Biochemist: The target is a response regulator from Rhizobiaceae: MKILIVEDRDDKFEDIALVARPSCPQGSSFHRSTTSVSAIDELGRCPWSLLLLDMSIDIRSGKVNVARGGHANLGGLDIIEYLYLFEVSLPTIIITGFDYFEAARSEERMTELVGLDKIAATAAAKIGKNFLGVVRYQDTGWRDDLQSLIMNWRA

The starting binder is: MAYKDMTPAQQKQFDDDMELMKYHLIQAQYNATRIERAMKRYKETGDPEAKKEIIDNTASAIGHFQELAAVAKGMN

This is the structural model for those sequences.
Amino acid sequence: MKILIVEDRDDKFEDIALVARPSCPQGSSFHRSTTSVSAIDELGRCPWSLLLLDMSIDIRSGKVNVARGGHANLGGLDIIEYLYLFEVSLPTIIITGFDYFEAARSEERMTELVGLDKIAATAAAKIGKNFLGVVRYQDTGWRDDLQSLIMNWRA
Amino acid sequence: MAYKDMTPAQQKQFDDDMELMKYHLIQAQYNATRIERAMKRYKETGDPEAKKEIIDNTASAIGHFQELAAVAKGMN
């Protein structure tokens, strides 16, 4: 099985991998992407079995803010949109350390904070049964939560 | 100049420009897929919102291709 972990923080990636490697089937291979552009490129190269997705990743290396207003702050949503628009059936677990995300919804002076509940609802609406759940990385039991979601997926 | 002959700083700038072009290309591809779906829905239902989606996503795709071209034109 091929597992893609999308996470730009080295320490968080290692924490996730320490849970994911023993939880996934024996012989599973693990791959990392750090931006939505690179993740989308990897998703298009071969079939994948599971996606572990940090929603707050950058769109691309170097954190260039696009002058089109605010869309860069939720790079993980671009990955969900890819799965939706191209009808890619890929079980996905969202892993995040934030409850709120910045998104620009209108022109001038409207920066909207987007709650994790809305992010989860968007993921569920876009990818349906492939949305396995959300793990809150800041929660004390997040390792057990992640393991449980992976074990339920493999069953 | 071939990528392999660039300095590390030149390679980083080249890689950043390539990723920015990839971002715009991805957004235009999303626009194209939304247009195709909206065209099908418009044929099936006549829904004026489907027609609006075609128009709006076409304008967005044009904007992304223009940004992509501008990045490419600025590269050495």
């Amino acid at each position: 099985m091929k597992i893609l972990i999308v996470e730009d923080r080295d320490d968080k990636f290692e924490d996730i991998a320490l849970v994911a490697r023993p939880s996934c089937p024996q012989g599973s291979s693990f791959h990392r992407s750090t931006t939505s552009v690179s993740a989308i490129d990897e998703l298009g190269r071969c079939p994948w079995s599971l996606l572990l997705l940090d929603m707050s990743i950058d769109i691309r290396s170097g954190k260039v803010n696009v002058a089109r207003g605010g869309h860069a702050n939720l790079g993980g949503l671009d990955i969900i949109e890819y799965l939706y628009l191209f009808e890619v059936s890929l079980p996905t677990i969202i892993i995040t350390g934030f409850d709120y995300f910045e998104a620009a919804r209108s022109e001038e002076r409207m920066t909207e904070l987007v709650g994790l509940d809305k992010i989860a609802a968007t993921a569920a609406a876009k990818i349906g049964k492939n949305f396995l759940g959300v793990v809150r990385y800041q929660d004390t039991g997040w390792r057990d939560d992640l393991q449980s979601l992976i074990m339920n997926w493999r069953a | 100049m071939a990528y392999k002959d660039m300095t590390p700083a030149q390679q980083k700038q080249f890689d950043d420009d390539m990723e920015l072009m990839k971002y715009h290309l991805i957004q235009a591809q999303y626009n194209a897929t939304r247009i195709e779906r909206a065209m099908k829905r418009y044929k099936e239902t006549g829904d004026p919102e489907a027609k609006k989606e075609i128009i709006d996503n076409t304008a967005s795709a044009i904007g992304h291709f223009q940004e992509l071209a501008a990045v490419a034109k600025g590269m050495n």

Structural biologist: All structures and binding changes here are computed predictions, not measurements.

Biochemist: The first substitution is R34->L, in the binder's first helix. R34 forms a salt bridge with target E81 and rests against target L85. Does the mutant hold on as well as the start?

Structural biologist: No, it is predicted to hold far less well, so R34 stays. No reliable pose emerges, but leucine cannot pair with a negative charge, which probably matters.

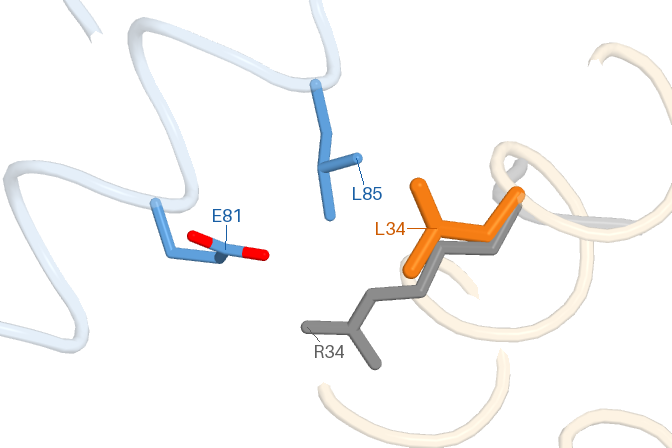
R34->L overlaid on the earlier pose, with the old side chain gray, the new one orange, and target E81 and L85 blue. These views use one predicted model apiece and draw its polar contacts as dashes; a bond that most other predictions lack is treated as absent in the text.

Biochemist: In the same helix, take E19->H with Y30->D. E19 touches target R60 and S61, hydrogen-bonding to the latter's backbone. Y30 bonds to the backbone of target D78 and lies against E81, Y82, L85 and F86. Which binds more tightly, mutant or start?

Structural biologist: The start, by a wide predicted margin. The mutant cannot be placed with confidence. Aspartate plausibly suits that greasy, partly acidic patch poorly, but either substitution could be responsible.

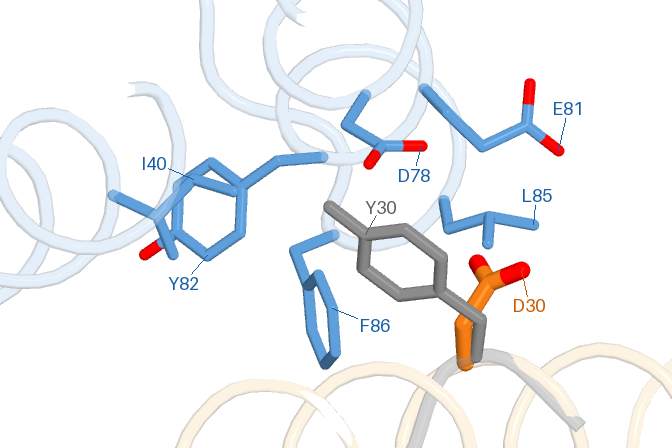
Y30->D overlaid on the earlier pose, near target D78, E81, Y82, L85 and F86.

Biochemist: True or false: Y30->F alone, at that same patch, would outperform the start.

Structural biologist: True in the prediction, and it becomes the best design so far. F30 loses the hydrogen bond but touches all five target residues, while binder E19 gains contacts with target T35 and V37. The ring seems to be the useful part.

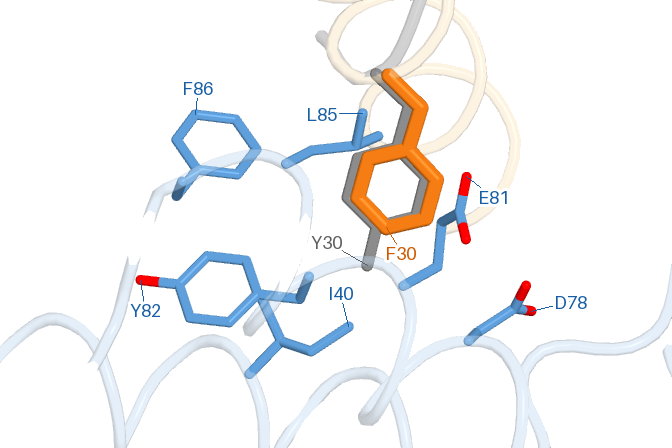
Y30->F among target D78, E81, Y82, L85 and F86.

Biochemist: R34->I again replaces the arginine beside target E81 and L85. Does it bind less or more avidly than the best design so far?

Structural biologist: Less avidly, as modelled. Isoleucine still touches L85, so the missing salt bridge is the likely cost.

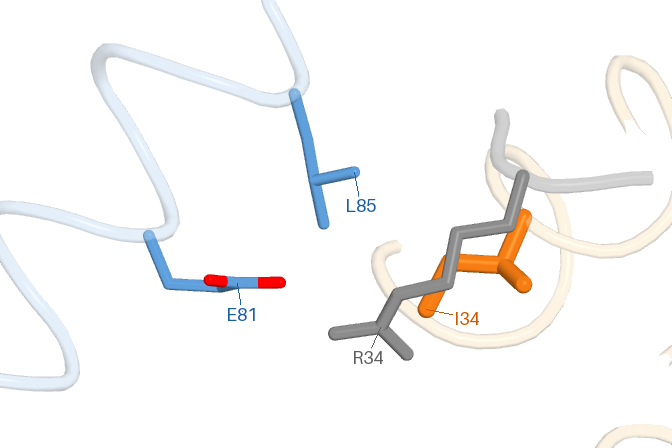
R34->I beside target E81 and L85.

Biochemist: Next is Q29->E with F30->M. Q29 grazes target F86, and F30 covers the patch around target Y82. Does this mutant hold on as well?

Structural biologist: No, its predicted grip is weaker. E29 still only grazes F86, M30 loses target D78 and F86, and binder R37 loses a hydrogen bond to target Y84. Methionine may cover less than a ring does, though the two effects aren't separated.

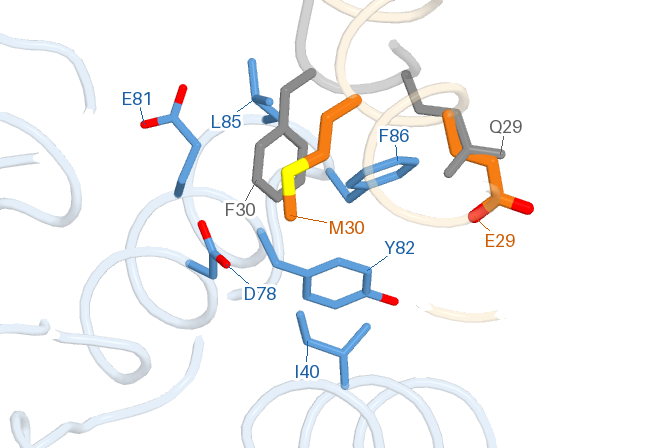
F30->M and Q29->E near target D78, Y82, L85 and F86.

Biochemist: Q27->L replaces a hydrogen-bond partner of target D78, and F30->Y restores tyrosine at the patch. Which binds more tightly, this double mutant or the best design so far?

Structural biologist: The best design so far is predicted to bind far more tightly. The mutant has no trustworthy pose. Tyrosine allowed one in the starting binder, so losing Q27 probably adds to the harm.

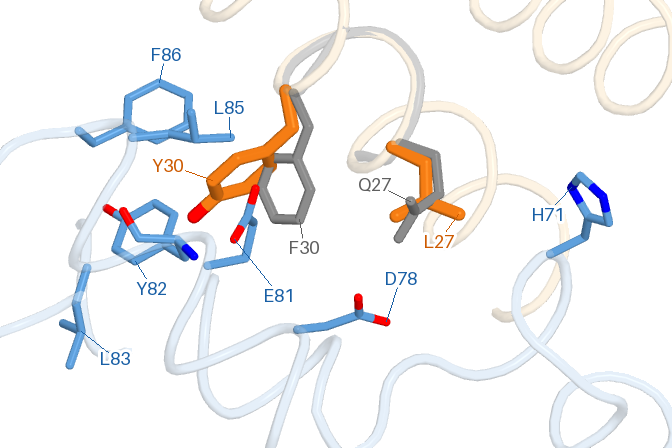
F30->Y and Q27->L overlaid on the earlier pose, near target H71, D78, Y82 and F86.

Biochemist: Now T33->V with A70->K. T33 touches target L85, while A70, in the second helix, has no lasting contact. True or false: the pair would improve binding.

Structural biologist: True, by the prediction, and both carry forward. V33 reaches target F86 as well as L85, while K70 finds no steady partner. Swapping a hydroxyl for a methyl plausibly suits those nonpolar neighbours, but neither substitution is tested alone.

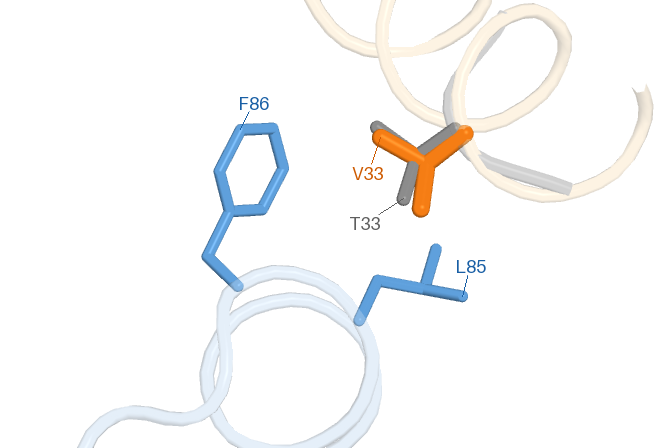
T33->V beside target L85 and F86.

Biochemist: L20->D changes a first-helix residue that only brushes target H71. Is binding less or more avid?

Structural biologist: About equally avid, as computed, so L20 stays. D20 forms salt bridges with target R60 and K63, and binder K22 with target D41, while binder R37 loses a hydrogen bond to target Y84. The cost of pulling water off the charges may offset the gains.

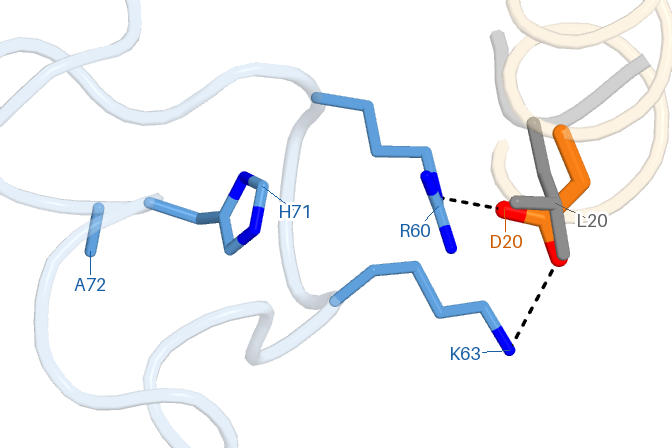
L20->D near target R60, K63 and H71.

Biochemist: Q13->E sits early in the first helix, where Q13 has no consistent target contact. Does the mutant hold on as well as before?

Structural biologist: Yes, and it is predicted to hold even better, making it the best design so far. The pose shifts: binder E13 and D17 form salt bridges with target K63, and binder D16 and L20 settle against it. Surrounding that lysine with acids probably explains the gain.

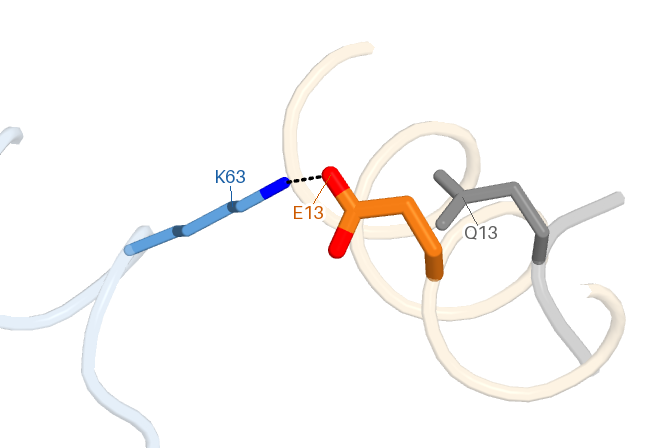
Q13->E beside target K63.

Biochemist: A59->E alters a second-helix residue with no steady target contact. Which binds more tightly, the mutant or the best design so far?

Structural biologist: Neither; the predictions look equivalent, and A59 stays. The glutamate finds no partner either, which likely explains the tie.

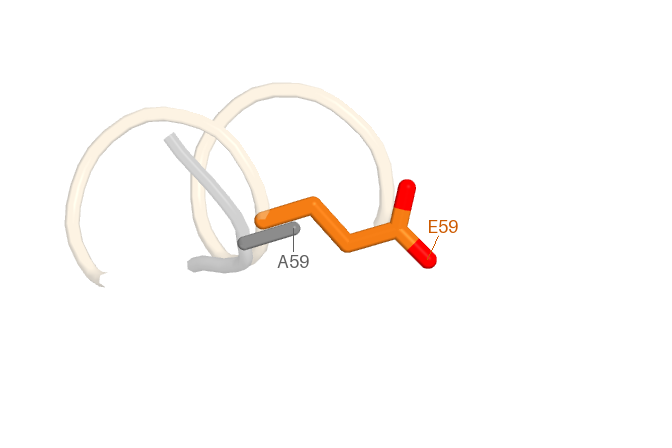
A59->E, with no target residue close enough to draw.

Biochemist: Consider Y23->H with V33->I. Y23 lies against target V64, A67 and R68, and V33 against target L85 and F86. True or false: this mutant would bind better.

Structural biologist: False, it is expected to underperform. I33 keeps both neighbours, but H23 merely skims target V37 and D78. Binder L20 also loses target K63 and V64, and binder F30 loses D78. That hints at the smaller ring at 23, without clearing isoleucine.

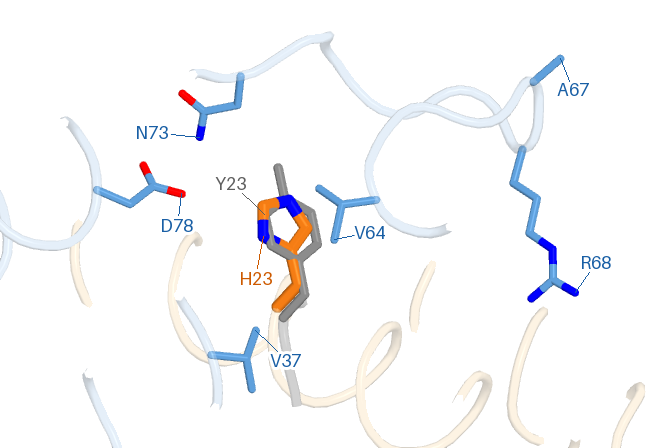
Y23->H with target V37, V64, A67, R68 and D78.

Biochemist: R34->N puts a short polar residue where arginine meets target E81 and L85. Less or more avid?

Structural biologist: Far less avid, in the model. N34 has no salt bridge and scarcely reaches L85. As with leucine and isoleucine, arginine's reach and charge appear to be what is missing.

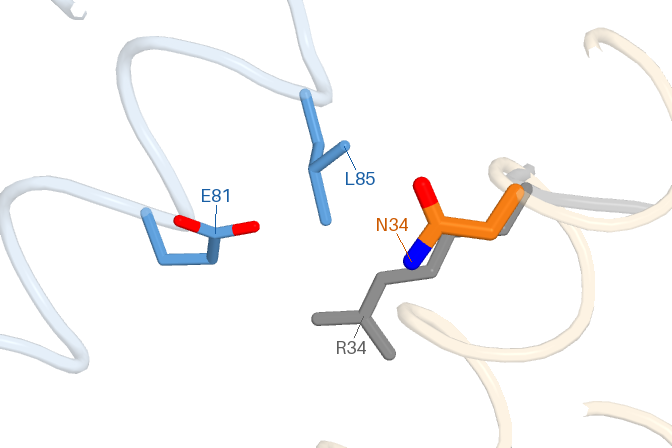
R34->N beside target E81 and L85.

Biochemist: Y42->W is late in the first helix, where Y42 has no regular contact with the target. Does the mutant hold on as well?

Structural biologist: Yes, about as well by prediction, so Y42 stays. Tryptophan doesn't engage the target either, so its bulk probably matters little.

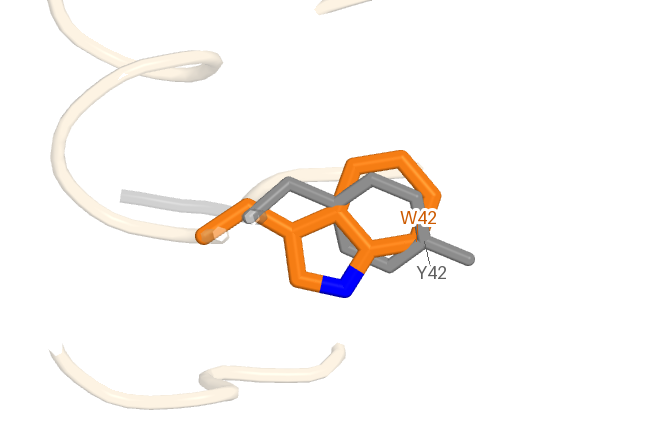
Y42->W, with no target residue near enough to show.

Biochemist: I26->W enlarges a first-helix residue nestled against target V37 and I40. Which binds more tightly, the mutant or the best design so far?

Structural biologist: The best design so far, as predicted. W26 loses V37, keeps I40, reaches target Y82 and F86, and hydrogen-bonds to target D41, which also pairs with binder K22. But binder E13, D16 and D17 all let go of target K63. The large ring may displace the helix, trading distant contacts for local ones.

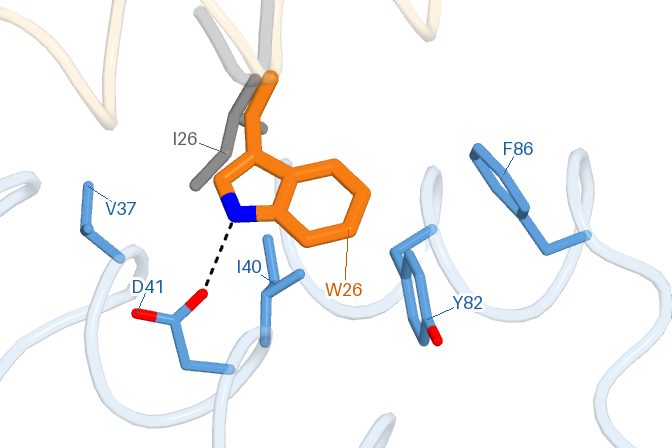
I26->W among target V37, I40, D41, Y82 and F86.

Biochemist: G63->S and F65->L change second-helix residues that lack stable target contacts. True or false: together they would improve binding.

Structural biologist: False, the prediction is roughly a tie, and neither is kept. Presumably that is because both new residues also stay out of the interface.

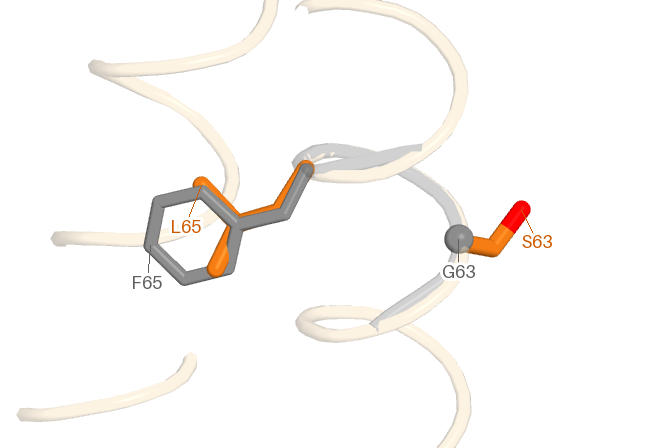
G63->S and F65->L, with no target residue within drawing range.

Biochemist: Q29->R comes with F65->L. Q29 grazes target F86, and F65 has no steady partner on the target. Is binding less or more avid?

Structural biologist: About equally avid, as modelled, so neither carries forward. R29 rests more fully on F86 and L65 stays uninvolved; the added contact apparently brings little.

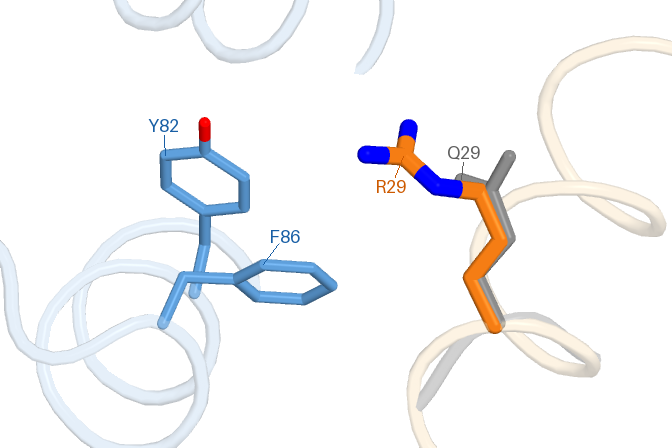
Q29->R near target Y82 and F86.

Biochemist: Which design is best overall?

Structural biologist: The one carrying Q13->E, Y30->F, T33->V and A70->K. It is predicted to bind far better than the start, with a confidently modelled interface: MAYKDMTPAQQKEFDDDMELMKYHLIQAQFNAVRIERAMKRYKETGDPEAKKEIIDNTASAIGHFQELAKVAKGMN

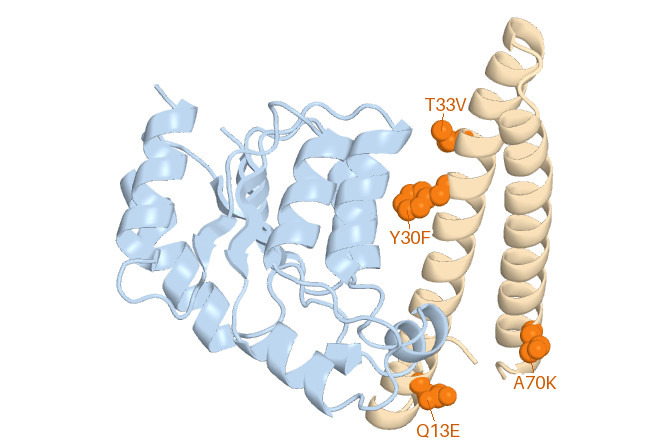
The final complex, with the target pale blue, the binder pale orange and side chains that differ from the start as orange spheres.

Biochemist: What does this target want from a binder?

Structural biologist: The predictions favor one helix with a nonpolar middle and charged anchors on both sides. In the middle, they favor phenylalanine at 30 against target Y82, L85 and F86, and isoleucine at 26 against target V37 and I40. Valine at 33, tyrosine at 23 and a hydrogen-bonding glutamine at 27 also look useful, though that evidence comes from paired substitutions. The anchors are an acid at 13, joining binder D17 at target K63, and arginine at 34 for target E81. Binder R37 pairs with target E87, but is never varied.

The predictions argue against neutral residues at 34, a bulky ring at 26 and, less certainly, losing the ring at 30. Substitutions made only away from the interface change little, and extra salt bridges do not guarantee better predicted binding.